Student: A tryptophan sits among the strands of this site, along with other aromatic and aliphatic residues. The target is ureidoglycolate hydrolase from Bacillaceae, and the binder is a 70-residue minibinder.

Target: MSQIFQNIKLLNEHNFQSYGHVLNTDNNFNIINEGKSFKWNHLVPFNTFLSKEGHNIGILRTELFDATISKLERHRFTSQLFYPISGKRSLVVVAKGSEKEIDMSKIEVFMMNGNQGVCFHPLTWHYQLIPIDGPTEYLTIMLKSDKPDIEYSNEFPPFTIEKKTILGKEV

Starting binder: DDDDDEFLYMFMVVDLEIFRDEDGDLVHIFTLKWYYFDADGNMTKSEAIVTIVQDKDGNVTMDIEESDDS

Modelled complex:
């Protein structure tokens, strides 16, 4: 039995700051190449935990589905950056707290518009990005770790975010 | 703790350019710069240029060019 999650917030730097950084490409750009290009500088200034192992750069493709969520993941030592490359919207599911037992009252769901990306802090409980405008590709940047990095929460009673609720709601 | 290699601090700067080329393909150029510091105070930097091209059919290609500062 899953409950329907309905409290979806619009993503911004202020409301996400405890979870990670937000890359915003809505504004603050320079127009270059005779008006044909838009350029943003210094979108993500910072990661806090690192080894000398470097980074992986890739593309993640995620399929559209109604999400039923009963477990979260986190990276213990590394940040991860995701930026959608096709202007499509996604949901970002996170939770506050340091314990493997998730306090479900601390779960938050944000709408990331197609001109935003996220870079999670280490230790941030999160779920995979959930596309809401069809299958979505993301640039990914994953810091490497020389230690086991990925950790899963205990399972909690599942909840579901329904696609039709999202599509019928204000942005 | 078992991380005796000193605390490493790193920050990453992301520059992004977006345009449509002459064929109508959507192009993202990410310039990624990393600055990392060891326990002795030495700074090392690296850079990658990631070009992502999306054609009108939705096919996505990615090219990564890493550069050494020399």

Tutor: That is the target's W40, which meets the binder's first strand. Every structure and outcome we discuss is computed, and none is a measurement.

Student: Binder V60, on strand four, rests against the target's I85 and E137. After V60Y, is binding more or less avid?

Tutor: Apparently neither; predicted binding is unchanged, so valine stays. The tyrosine meets target I59 instead, perhaps an even trade.

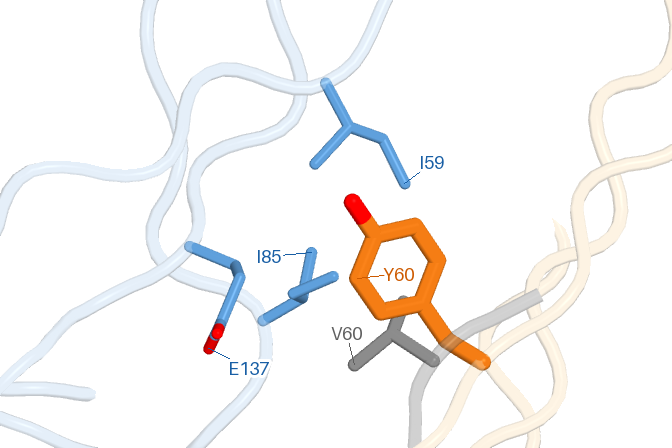
V60Y near target I59, I85 and E137, with the old side chain gray, the new one orange and target residues blue. Only one of the repeated predictions is pictured each time, with dashes for its possible hydrogen bonds; a bond that most other predictions lack is treated as absent in the text.

Student: Binder L8 grazes target T48, and Q54, on strand three, hydrogen-bonds to the backbone of target I85. Should the L8V and Q54R variant bind worse than the running best?

Tutor: No, it is predicted to bind about the same, and neither mutation is kept. V8 brushes target F49 and L50, while R54 meets target S86 and forms a salt bridge with E137. That may simply replace the lost hydrogen bond.

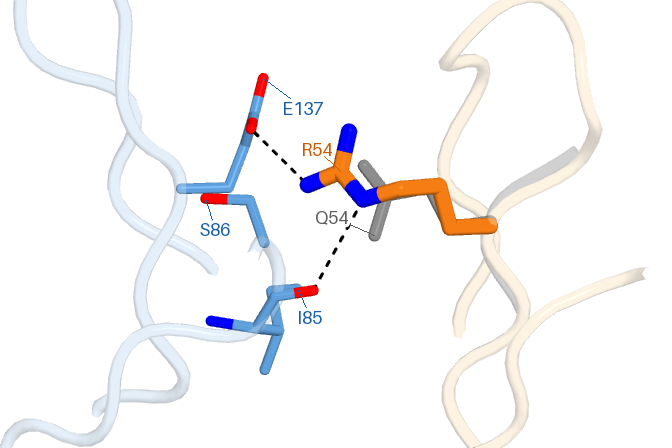
Q54R beside target I85, S86 and E137.

Student: On strand one, L16 lies against target W40 and Y83, while I18 skims target K36, S37, F38 and Y83. Give me a call on L16E with I18M: keep, cut, or indifferent?

Tutor: Cut; predicted binding is far worse. Both new residues touch target W40. E16 hydrogen-bonds to its backbone and to target Y83, and M18 pairs with the backbone of target F38. However, binder M10 loses target L143, and binder H28 loses target I85. Placing a charge among aromatic rings may cost more than the new bonds repay, though neither mutation is tested alone.

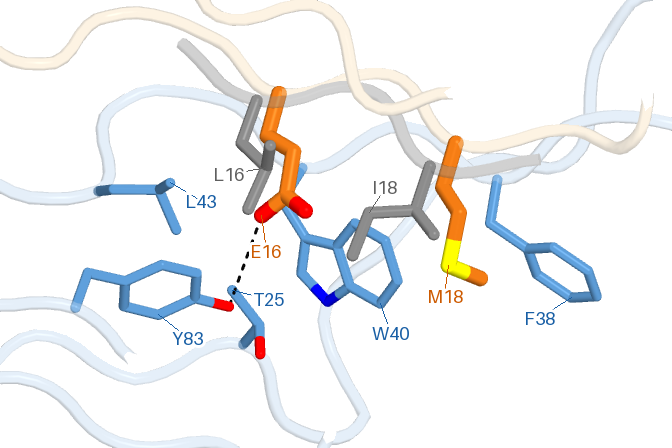
L16E and I18M with target F38, W40 and Y83.

Student: Binder D3 is in a loop, with no lasting target contact. Does D3S make binding more or less avid?

Tutor: Neither, by the prediction, so D3 stays. Serine finds no partner either, probably because it lies too far from the target.

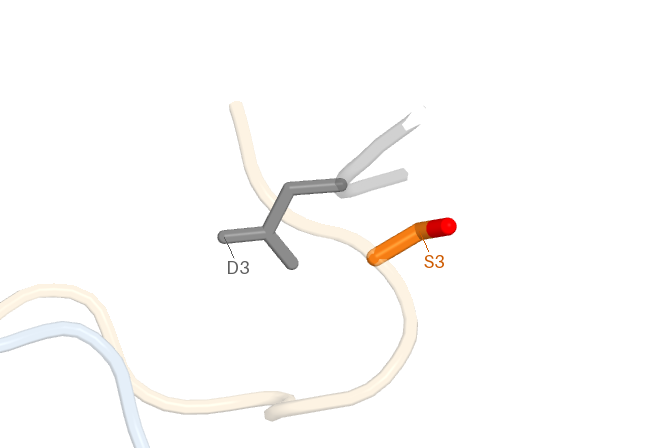
D3S, with the old binder overlaid on the new pose and no target residue near enough to draw.

Student: Should D3H, at that same loop position, weaken binding when paired with S46D, where the strand-three serine just reaches target H55?

Tutor: No, expect about the same as the running best, which stands. H3 has no stable contact and D46 only grazes H55, so both seem peripheral.

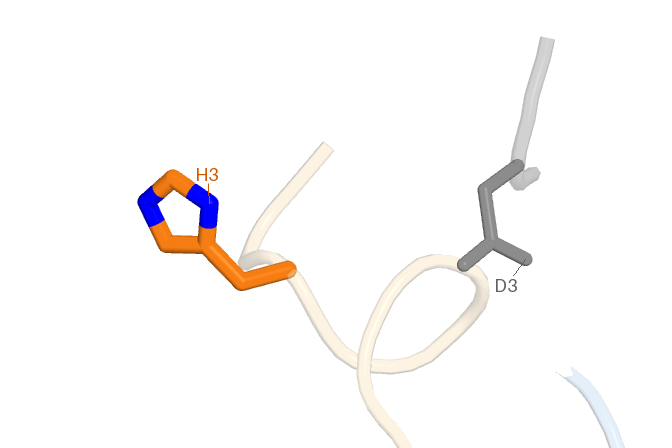
D3H, with the old binder overlaid on the new pose and no target residue within drawing range.

Student: M10, on strand one, leans on target L143. Is M10V a keep, a cut, or indifferent?

Tutor: Indifferent; modelled binding is flat, and methionine remains. V10 touches target F46 and pairs with its backbone, which may offset leaving L143.

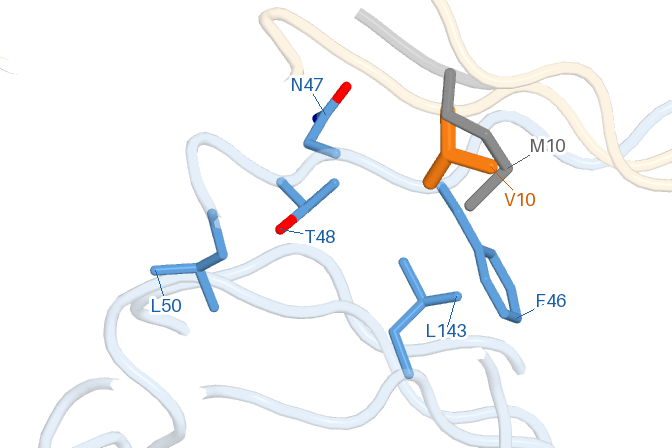
M10V among target F46, T48 and L143.

Student: I52, on strand three, contacts target I59, I85 and L139. M62, on strand four, covers target I57, G58 and I59. After I52L with M62F, is binding more or less avid?

Tutor: Less avid, the prediction says, so both are dropped. L52 loses L139, and F62 retains only I59. Both remain hydrophobic, which suggests that shape matters on this patch, but I cannot divide the blame between them.

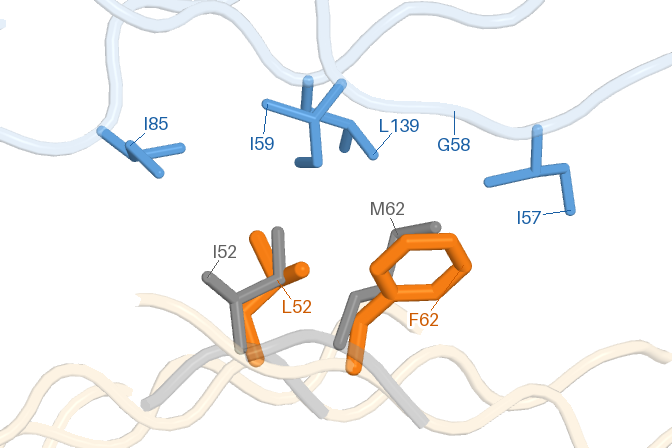
I52L and M62F against target I57, G58, I59, I85 and L139.

Student: F30, on strand two, sits against target Y83 and L139. Should F30Y bind worse than the running best?

Tutor: Yes, it is predicted to bind worse, and is set aside. Y30 keeps both partners, though binder V60 loses target I85. Perhaps the hydroxyl gives up water without finding a hydrogen bond in return.

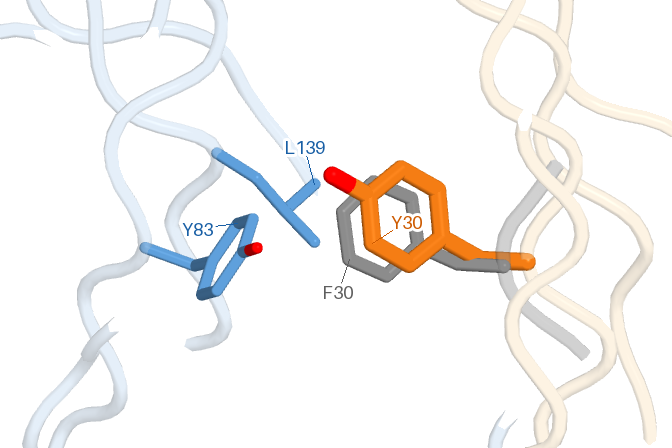
F30Y beside target Y83 and L139.

Student: On strand one, L8 and V13 lightly touch target T48 and H42, respectively. What is your call on L8F with V13S?

Tutor: Indifferent; computed binding is level, and neither carries forward. F8 skims target T48 and F49, and S13 skims target H42, L43 and V44. Such glancing contacts probably contribute little.

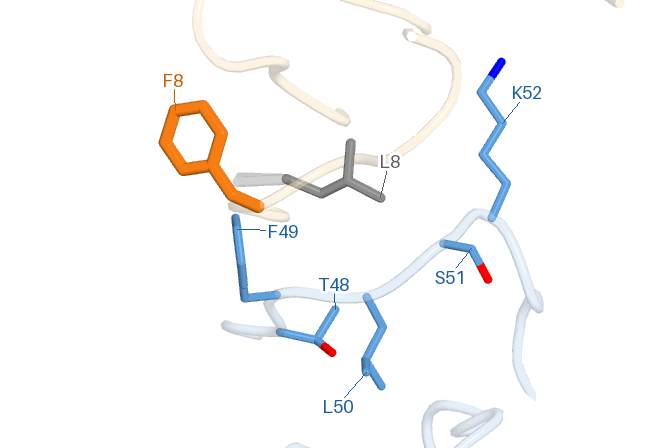
L8F near target T48, F49 and L50.

Student: Y36, on strand two, has no consistent target partner. Is binding more or less avid after Y36H?

Tutor: It looks unchanged in the model, so tyrosine stays. Histidine also makes no lasting contact, which may be why.

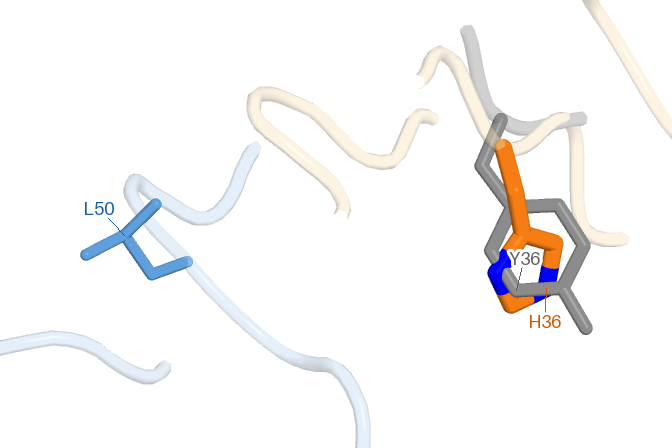
Y36H with target L50.

Student: Take L8N with L16M, replacing the leucine that grazes target T48 and the one against target W40 and Y83. Should that bind worse?

Tutor: No, it should roughly match the running best in predicted binding, so we keep the leucines. N8 stays marginal. M16 holds both aromatics, adds target T25 and pairs with the W40 backbone. Glutamate made that backbone bond too, so staying nonpolar may be what counts, although the accompanying mutations differ.

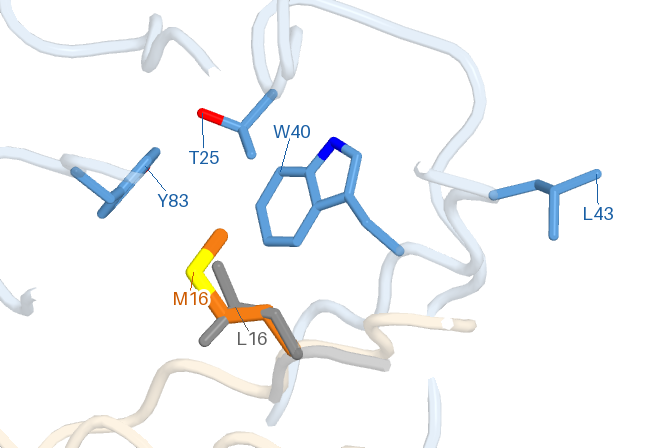
L16M among target T25, W40, L43 and Y83.

Student: Binder V13 only brushes target H42. Keep, cut, or indifferent on V13Q?

Tutor: Indifferent; predicted binding is flat, and it is not adopted. Q13 lies against H42 and hydrogen-bonds to it, but that bond may be worth little more than one to water.

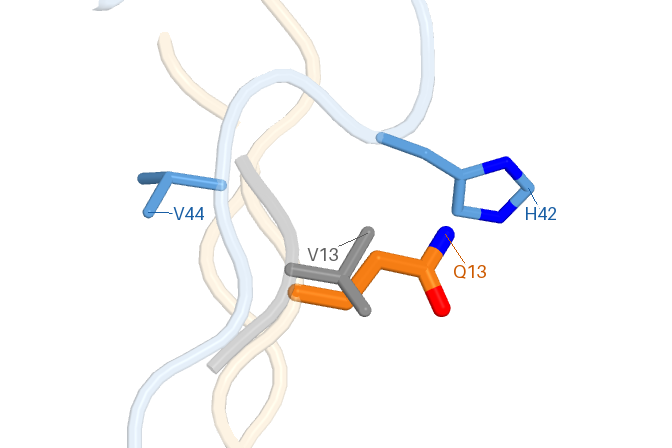
V13Q beside target H42 and V44.

Student: Back to binder F30, against target Y83 and L139. After F30W, is binding more or less avid?

Tutor: More avid, according to the prediction, and this becomes the running best. W30 retains both partners and reaches target L23. Binder H28 gains a hydrogen bond to the backbone of target I85, binder V60 shifts from target I85 to I59, and binder L16 loses Y83. The larger ring plausibly fills hydrophobic space that neither phenylalanine nor tyrosine reaches.

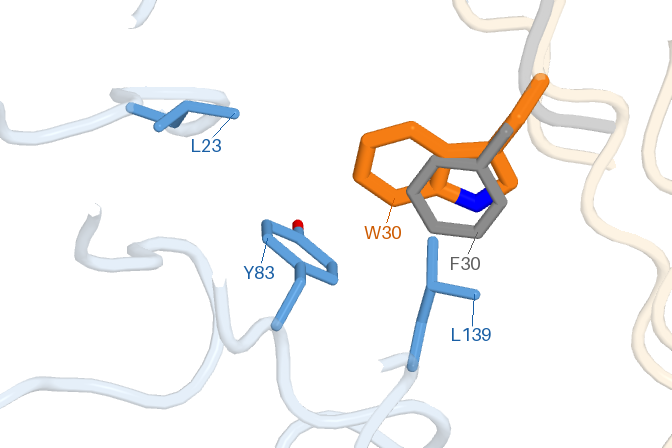
F30W with target L23, Y83 and L139.

Student: In that design, binder Q54 makes only faint contact with target S86 and E137. Should Q54N bind worse?

Tutor: Yes, the modelled binding is worse, so glutamine stays. N54 hydrogen-bonds to S86, but binder H28 loses its bond to target I85, and binder V60 moves from target I59 back to I85. The shorter amide may make its own bond at its neighbours' expense.

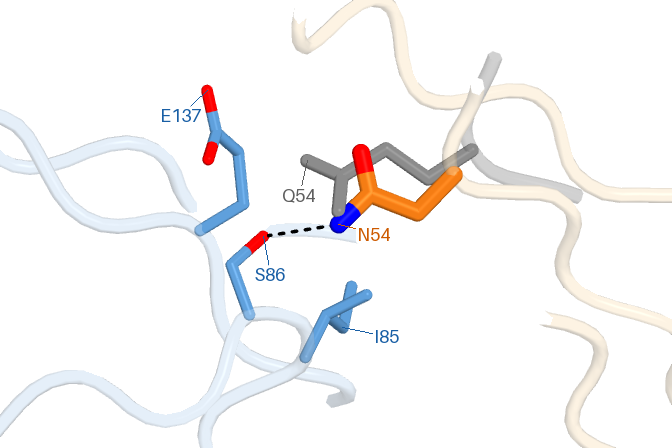
Q54N near target I85, S86 and E137.

Student: Binder V13 now skims target H42, L43 and V44, with Q54 still close to target S86 and E137. Your call on V13I with Q54A?

Tutor: Indifferent; expected binding is flat, and the running best stands. I13 settles against target L43 and A54 grazes target I85 and S86, while binder F7 loses target S51 and K52. Glutamine therefore seems dispensable at 54, unless isoleucine compensates, and shortness alone may not explain the asparagine result.

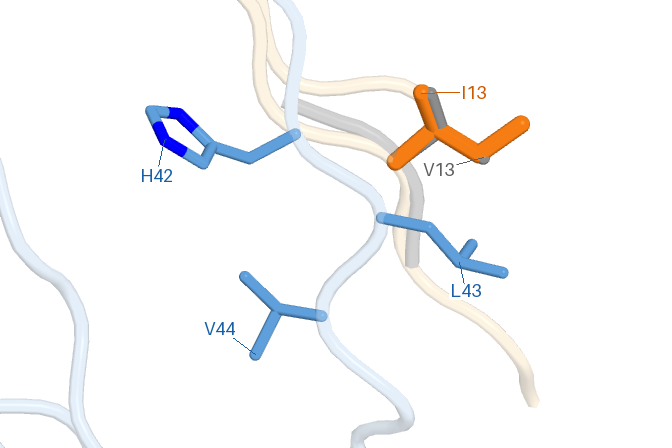
V13I beside target H42, L43 and V44.

Student: Binder M10 now rests on target F46, and binder D40 sits in a loop without a steady partner. After M10A with D40E, is binding more or less avid?

Tutor: More avid in the prediction, so both join W30 in the running best. A10 makes a backbone hydrogen bond with target T48, and binder L8 and F7 do likewise with target L50 and S51. F7 also meets target E53. A small side chain may let the strands pair more closely than methionine or branched valine allows. E40 still has no stable contact, but no variant separates the two mutations.

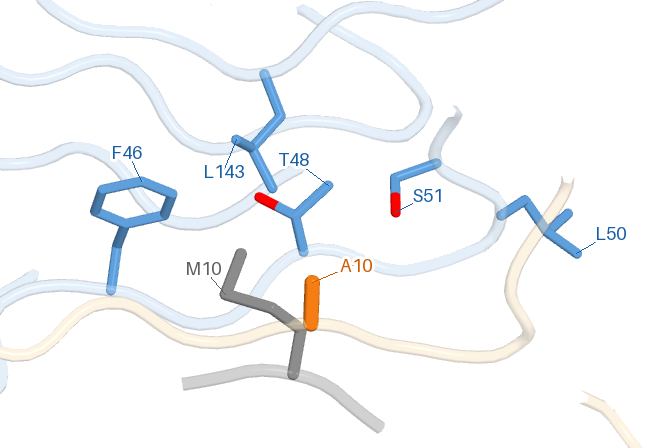
M10A among target F46, T48, L50 and S51.

Student: Next door, binder F11 lies against target N47. Should F11T bind worse than the running best?

Tutor: Yes, predicted binding falls, so phenylalanine stays. T11 merely brushes target F46. Binder F7 loses its backbone bond with target S51, and binder F7 and Y36 both lose their packing against target E53. The ring may help hold this end of the strand in place.

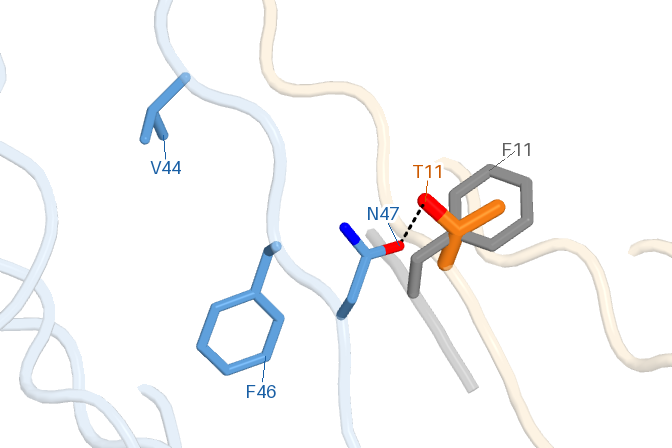
F11T near target V44, F46 and N47.

Student: Which design comes out best overall?

Tutor: The one carrying M10A, F30W and D40E. It is predicted to bind far better than the start, and its interface is modelled with confidence.

Final binder: DDDDDEFLYAFMVVDLEIFRDEDGDLVHIWTLKWYYFDAEGNMTKSEAIVTIVQDKDGNVTMDIEESDDS

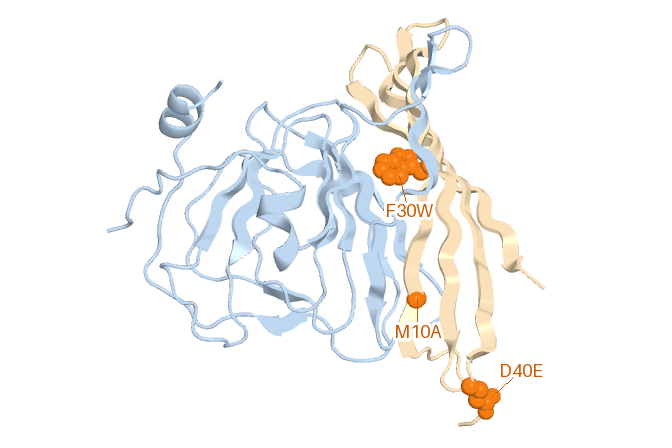
The final complex, with the target pale blue, the binder pale orange and the side chains changed by M10A, F30W and D40E as orange spheres.

Student: So what does this target want from a binder?

Tutor: The predictions favor backbone pairing along the binder's first strand and the loop before it, from F7 with target S51 to I18 with target F38. Along that stretch they favor alanine at 10, seen only together with D40E, phenylalanine over threonine at 11, and a nonpolar residue at 16 beside target W40.

They also favor a well-fitted hydrophobic face: tryptophan at 30 against target L23, Y83 and L139, isoleucine at 52 against target I85 and L139, and methionine at 62 across target I57 to I59. The hydrogen bond from binder H28 to target I85 looks worth preserving.

They disfavor tyrosine at 30, asparagine at 54, I52L with M62F and, most strongly, L16E with I18M. Binder positions 3, 8 and 13 appear tolerant, and an added hydrogen bond or salt bridge does not by itself promise better predicted binding.